Substitutions in an antibody Fv against a DNA-binding protein

The target was a DNA-binding protein, or possibly one domain of it: MSGNVWMFSDEIDDEDLEFMSHDYVTYNMACEYYRLGIKPVVCMAHEAGAVYKIRKKVLIRRSIFEAYLREQRKI

The starting antibody Fv, numbered sequentially along each chain, was: VH: QVQLQQSGPEDVKPGASVKISCKASGYSITSSDYTWNWVKQSPGKGLEWLAHIIYGDEPSYNPSLKSRATLTVDKSSSTVYLELRSLTSEDSSVYYCARAGLLPSARDDVYWGQGTTVTVSS VL: DIVMTQTPSSLPVSLGDQASISCRSSQSLDYDDFGSYVEWYLQKPGQSPKLLIYKVSNRASGVPDRFSGSGSGTDFTLKISRVEAEDLGIYYCFQDSHKPSTFGAGTKLELK

Folding the sequences together gives this model.
């Protein structure tokens, strides 16, 4: 359901583990997991340098994006 | 100049499906730099974002659609489609397509189609 | 879902008046370094919506400088310094900070 990436504990659930299993995610996957709008996701992913274009797909490197989110939110 | 031309009005019965279209001209729809959006305007109720797609990716839907909608893209005709299923009178609305820029430098790059009226009546 | 509460629902004016439209969100729309993703649209009679303001305060291309946006947190405002006839219609605020993106119910700017 919601993203628990801001939490450091045994409160990681199966949805978190499924999301964490992806090295790369689409903009829409990030929107769904973090409950963010598309515009902030795109802005933050570009600022983090986490965006990759592969043929017709645009993907976010999840680890880079999450490191950026932690730095911005001090988690 | 980007122009979005939508399909004409639809009069349908409850329980039916409708598939409305939005044809882009002046720009290729195969760029991942834009979202292609559908927005509903109900009589007297204003606007509701329904769905978007980034070319090459899976569509994203408003949960209010309750899995009754399918957004597709036809590359060869530069057309975006919205199919709505199991229609009720509450689906009677004007449906707009819109293209919006994704990159921070293109946030003001927004174009709207003329709207498609769907009337669901028994 | 984020509810965007617009006030007033109808705003009668005379040409040349200053107009002010408020939009309040049910939750804060702020992200630390990125601010809020709030937009304002105008829908003139018989037309599609048109973007006026993006990211709270930035005027879209071709939008006159008599339009200004401001706000943060939960409170956002659109101001028109001198209303002209072409400004009449329905104004909508819109947030894209949280999924799903949501619109306000609209404010009708109309002549007295």
């Amino acid at each position: 359901m919601s993203g628990n990436v801001w939490m450091f504990s045994d409160e990681i659930d199966d949805e978190d583990l499924e999301f964490m299993s992806h090295d790369y995610v689409t903009y829409n996957m990030a929107c769904e997991y973090y409950r963010l709008g598309i515009k902030p996701v795109v802005c933050m992913a570009h600022e983090a340098g986490a965006v990759y274009k592969i043929r017709k797909k645009v993907l976010i490197r999840r680890s880079i994006f999450e490191a950026y989110l932690r730095e911005q939110r001090k988690i | 100049q980007v122009q979005l031309q939508q399909s004409g009005p639809e009069d349908v019965k409850p329980g039916a499906s409708v598939k409305i279209s939005c044809k882009a001209s002046g720009y290729s729809i195969t760029s991942s730099d834009y979202t292609w959006n559908w927005v509903k305007q109900s009589p007297g109720k204003g606007l509701e974002w329904l769905a978007h797609i980034i070319y090459g990716d899976e569509p994203s839907y408003n949960p209010s659609l309750k899995s009754r909608a399918t957004l597709t893209v036809d590359k060869s005709s530069s057309t975006v489609y919205l199919e709505l299923r199991s229609l009720t009178s509450e689906d009677s609305s004007v449906y707009y397509c819109a293209r919006a820029g994704l990159l921070p430098s293109a946030r003001d790059d927004v174009y709207w189609g003329q709207g498609t009226t769907v009337t669901v009546s028994s | 879902d984020i509810v965007m509460t617009q006030t007033p629902s109808s705003l009668p004016v005379s040409l040349g008046d200053q107009a002010s439209i408020s939009c309040r969100s049910s939750q804060s729309l702020d992200y630390d370094d990125f601010g809020s993703y709030v937009e304002w649209y105008l829908q003139k009679p018989g037309q599609s919506p048109k973007l006026l303001i993006y990211k709270v305060s930035n005027r879209a291309s071709g939008v006159p400088d008599r339009f200004s946006g401001s706000g943060s947190g939960t409170d956002f405002t659109l101001k028109i310094s001198r209303v002209e006839a072409e400004d009449l219609g329905i104004y909508y605020c819109f947030q894209d900070s949280h999924k799903p993106s949501t619109f306000g119910a609209g404010t009708k700017l109309e002549l007295k």

Nothing was measured in a laboratory: all structures and outcomes were computed predictions.

The first variant combined light-chain Y to M at position 37 with S to K at position 97, and predicted affinity fell sharply. M37, in CDR-L1, still lay against target K39 and P40, and K97 kept the backbone hydrogen bond to target G37. The contacts therefore did not explain the loss, and neither substitution could be blamed alone.

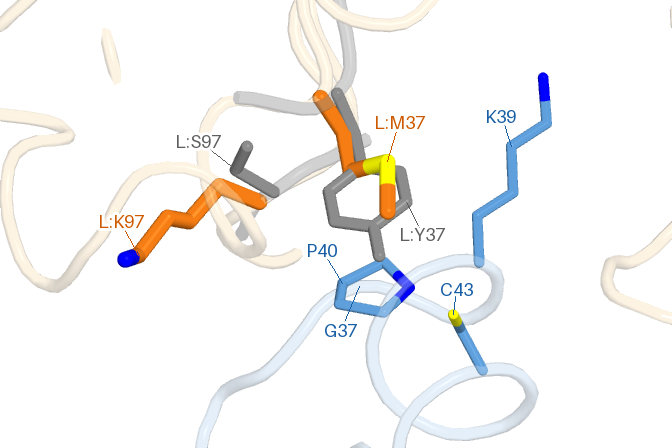
Light-chain Y to M at position 37 and S to K at position 97, with old side chains gray, new ones orange, and target G37, K39, P40 and C43 blue. Here and below, any dashes link polar atoms that lie close in one sampled model; the description keeps to bonds found in a majority of the models.

Heavy-chain Y to F at position 55 left predicted binding about the same. Neither ring at this CDR-H2 position made steady contact with the target, so the hydroxyl probably contributed little. The starting design was kept.

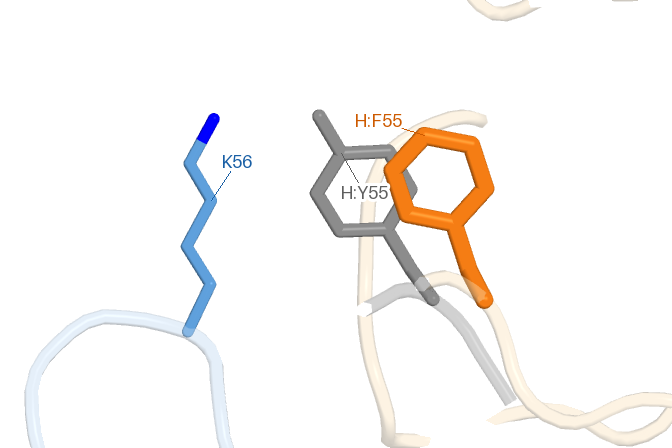
Heavy-chain Y to F at position 55, with target K56.

With light-chain Y to R at position 37, predicted binding was far weaker. The tyrosine had rested on target K39 and P40, whereas this variant could not be placed reliably on the target. Plausibly, a positive side chain was a poor replacement for a ring beside a lysine.

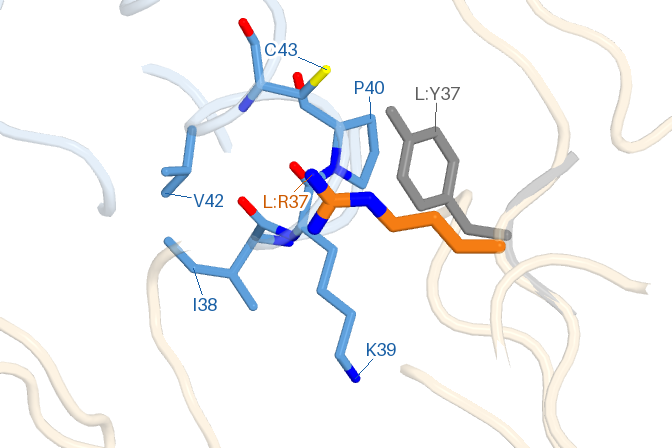
Light-chain Y to R at position 37, overlaid on the earlier design's pose, with target I38, K39, P40, V42 and C43.

Heavy-chain S to T at position 32, with light-chain Y to F at position 31 and D to E at position 32, brought a predicted gain. Heavy-chain T32 settled against target V58, which the serine had only grazed. Light-chain F31 kept target L36 and P40 and added M44, while light-chain E32, like the aspartate, hardly reached the target. An extra methyl and a less polar ring may have suited these hydrophobic neighbors, though neither was tested alone. All three substitutions entered the best design so far.

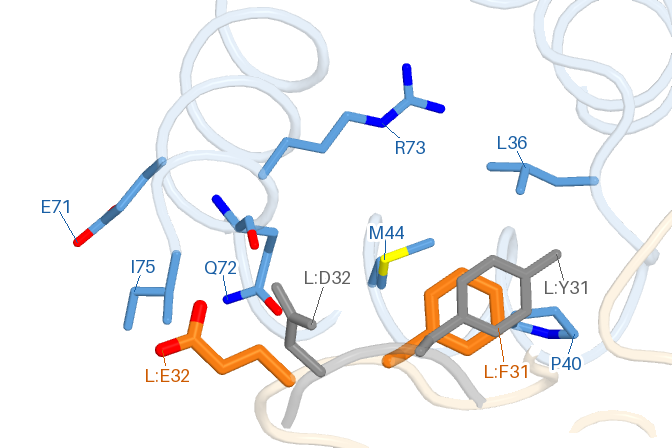
Light-chain Y to F at position 31 and D to E at position 32, with target L36, P40, M44, E71 and Q72.

Light-chain D to N at position 33 made no appreciable difference in silico and was not kept. Both side chains hydrogen-bonded to target Q72, suggesting that this contact did not need a charge.

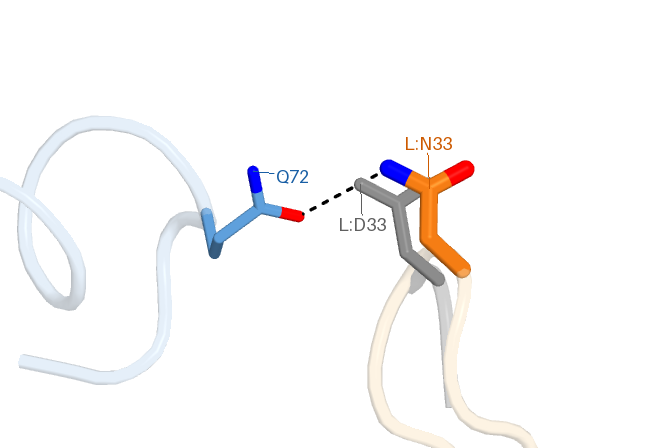
Light-chain D to N at position 33, with target Q72.

Pairing heavy-chain L to Q at position 102 with light-chain Y to L at position 37 gave a large predicted loss. In CDR-H3, Q102 kept target V42 but lost I38. Light-chain L37 still met target K39 and P40, while nearby light-chain F34 left target E47 and Y68 for P40. A polar amide on a hydrophobic patch, the missing ring, or both could have been responsible.

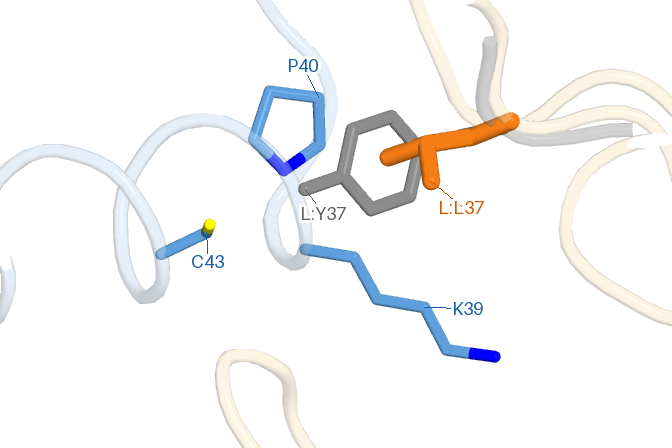
Light-chain Y to L at position 37, with target K39, P40 and C43.

Heavy-chain E to L at position 58, with light-chain H to Y at position 98 and K to G at position 99, left predicted affinity level. Heavy-chain L58 retained the backbone hydrogen bond to target N28. In CDR-L3, G99 kept its backbone bond to target R35 but gave up the lysine's packing against C31, E32 and R35 and its salt bridge to E32. Light-chain Y98 gained contact with target L36, and light-chain D96 formed a salt bridge with target K39, so gains may have offset losses. None of the three was retained.

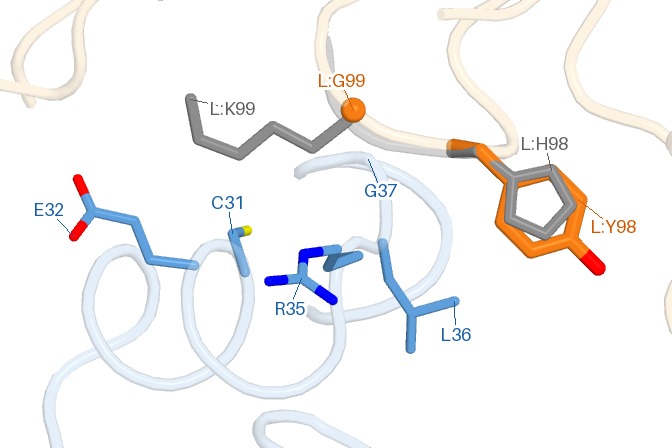
Light-chain H to Y at position 98 and K to G at position 99, with target C31, E32, R35, L36 and G37.

The variant with heavy-chain D to E at position 57 and S to E at position 60 underperformed in silico. E57 added hydrogen bonds to target Y27 and N28. However, E60 brought a negative charge close to target E32, which the serine had only brushed. Repulsion may have outweighed the new bonds, although the two substitutions were not separated.

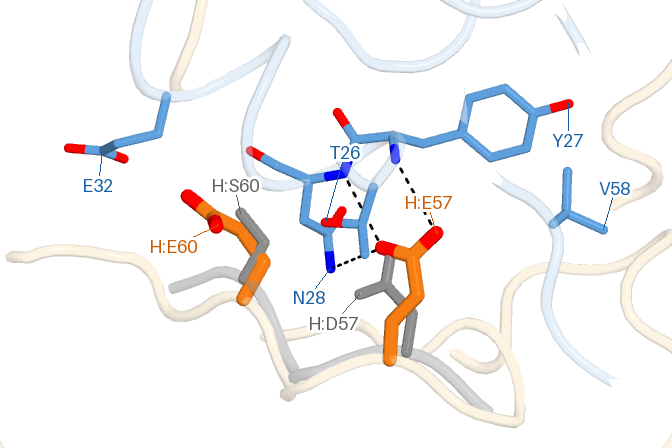
Heavy-chain D to E at position 57 and S to E at position 60, with target T26, Y27, N28, E32 and V58.

After light-chain Y to H at position 37 and S to V at position 97, predicted affinity fell. H37 stayed against target K39 and P40, and V97 preserved the backbone bond to target G37. Elsewhere, heavy-chain L103 lost touch with target H46, but the contacts offered no clear explanation.

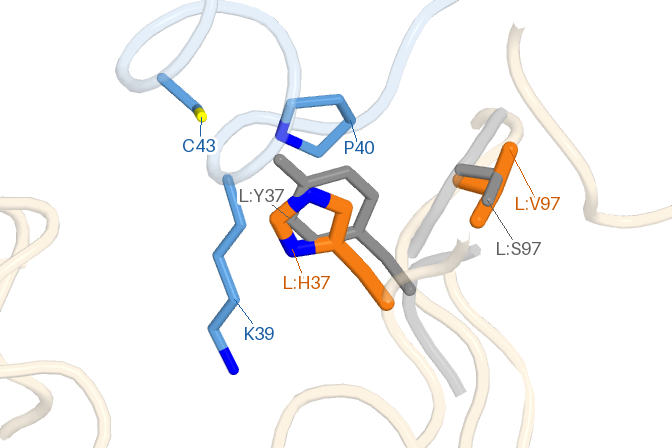
Light-chain Y to H at position 37 and S to V at position 97, with target K39, P40 and C43.

Light-chain K to W at position 99 outperformed the best design so far in silico and was carried forward. Tryptophan gave up the salt bridge to target E32, but kept the packing against C31, E32 and R35 and the backbone bond to R35, and it also reached L36. Heavy-chain S60 gained a hydrogen bond to target E32. A broad ring apparently served this surface better than a charge. Heavy-chain L103 lost target H46 here too, so that contact seemed dispensable.

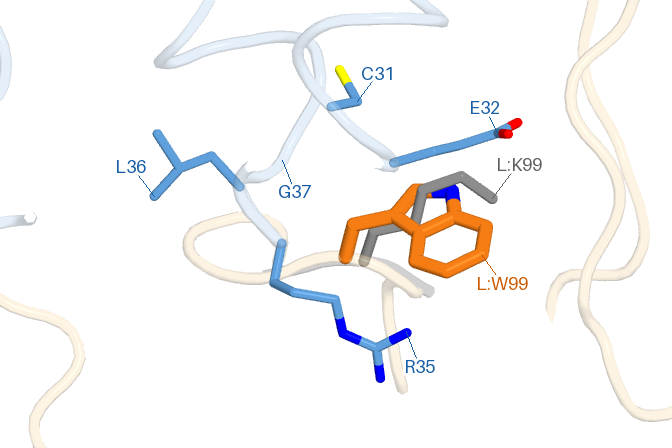
Light-chain K to W at position 99, with target C31, E32, R35, L36 and G37.

Heavy-chain E to D at position 58, together with light-chain E to L at position 39 and W to V at position 99, made predicted binding much weaker. Heavy-chain D58 kept the backbone bond to target N28. Light-chain L39 lost the salt bridge to target K39, and light-chain V99 touched only target R35, without the backbone bond. The light-chain changes were the likelier causes, in unknown proportions.

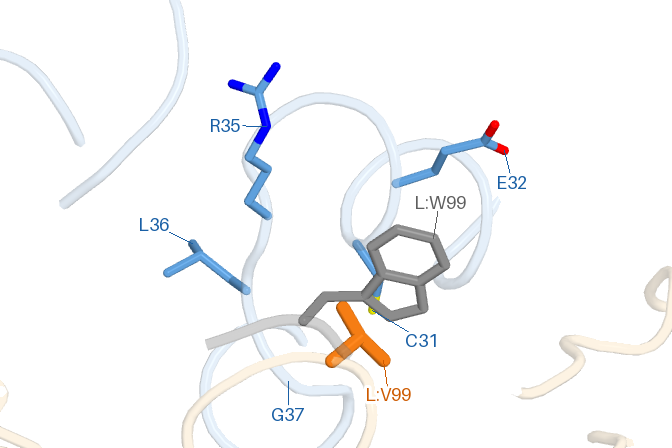
Light-chain W to V at position 99, with target C31, E32, R35, L36 and G37.

With heavy-chain G to T at position 101 and L to I at position 103, plus light-chain D to G at position 30, predicted affinity held steady. Both heavy-chain positions had been marginal to the interface, and neither gained a firm contact. Light-chain G30 lost a backbone hydrogen bond to target K74, seemingly at little cost. The variant was set aside.

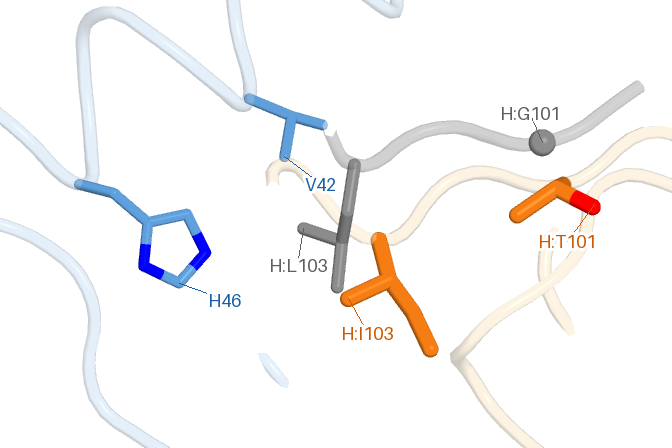
Heavy-chain G to T at position 101 and L to I at position 103, with target V42 and H46.

Heavy-chain E to T at position 58 produced neither a predicted gain nor a loss and was not adopted. The hydrogen bond to target N28 came from the backbone, which probably explained why it survived with leucine, aspartate and threonine alike.

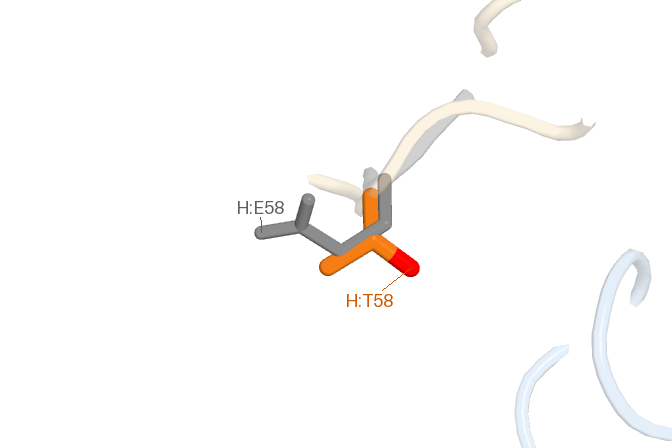
Heavy-chain E to T at position 58, with no target residue near enough to draw.

When heavy-chain D to H at position 57 joined light-chain Y to F at position 37, predicted affinity rose, and both were kept. H57 still touched target T26, and now also lay against K57 and hydrogen-bonded to the backbone of V58. Its neighbor, heavy-chain G56, gained a backbone bond to target K57. Light-chain F37 held target K39 and P40 and added C43, perhaps because a ring without a hydroxyl suited that nonpolar spot. Either substitution, or both, could have supplied the gain.

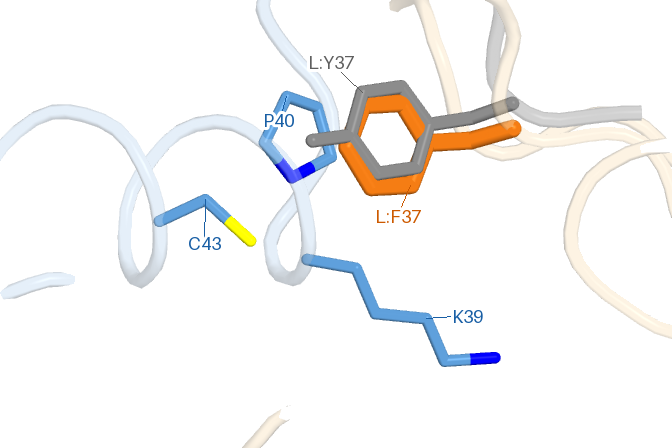
Light-chain Y to F at position 37, with target K39, P40 and C43.

Light-chain D to W at position 30 was roughly neutral in silico and was dropped. The backbone bond to target K74 disappeared, as it had with glycine, and the large ring found no steady partner. That bond again appeared to matter little.

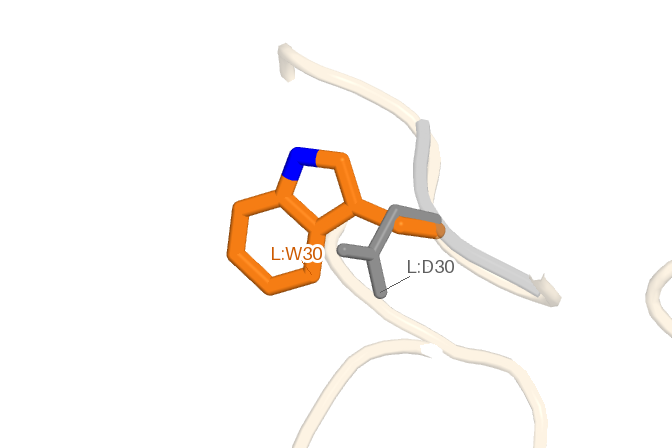
Light-chain D to W at position 30, with no target residue within drawing range.

Heavy-chain T to Y at position 35 left predicted binding essentially unchanged and was not kept. The tyrosine pressed against target I38, which the threonine had scarcely reached, but heavy-chain T32 lost target V58. One contact may simply have been traded for another.

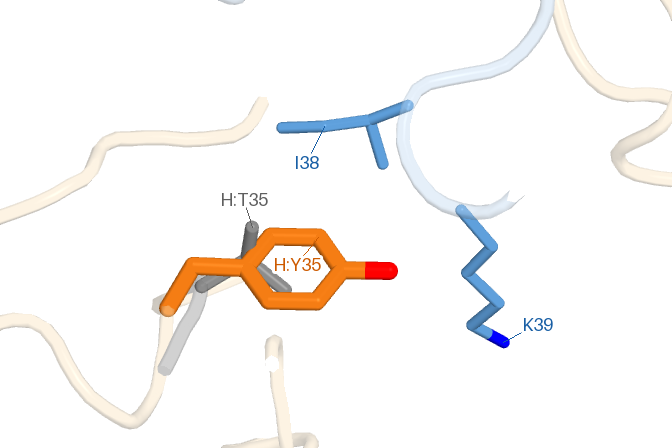
Heavy-chain T to Y at position 35, with target I38 and K39.

The best design overall carried heavy-chain T32 and H57 and light-chain F31, E32, F37 and W99. Its interface was modelled with confidence, and its predicted binding was far stronger than that of the starting design. Its sequence was: VH: QVQLQQSGPEDVKPGASVKISCKASGYSITSTDYTWNWVKQSPGKGLEWLAHIIYGHEPSYNPSLKSRATLTVDKSSSTVYLELRSLTSEDSSVYYCARAGLLPSARDDVYWGQGTTVTVSS VL: DIVMTQTPSSLPVSLGDQASISCRSSQSLDFEDFGSFVEWYLQKPGQSPKLLIYKVSNRASGVPDRFSGSGSGTDFTLKISRVEAEDLGIYYCFQDSHWPSTFGAGTKLELK

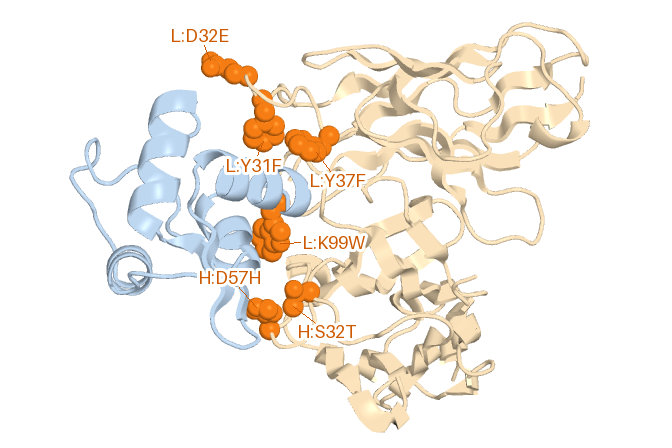
The whole final complex, with the target pale blue, the binder pale orange and side chains that differed from the start as orange spheres.

Taken together, the predictions favored aromatic light-chain residues over the target stretch from C31 to M44. Tryptophan at position 99 was the only gain isolated by a single substitution, while phenylalanines at positions 31 and 37 arrived alongside other changes. Position 37 seemed to need a six-membered aromatic ring, since every variant with methionine, leucine, histidine or arginine there underperformed in silico, although only arginine was tested alone.

The favored design also surrounded target K39 with acidic light-chain E39 and D96, covered target I38 and V42 with hydrophobic heavy-chain L102, and met target V58 with heavy-chain T32 and H57. Heavy-chain positions 55 and 58 and light-chain positions 30 and 33 tolerated the single substitutions tried. The predictions argued against arginine at light-chain position 37 and, less certainly because the changes came in combination, against removing the acid at light-chain position 39, valine at light-chain position 99, lysine or valine at light-chain position 97, a polar residue at heavy-chain position 102, and an acid at heavy-chain position 60 beside target E32.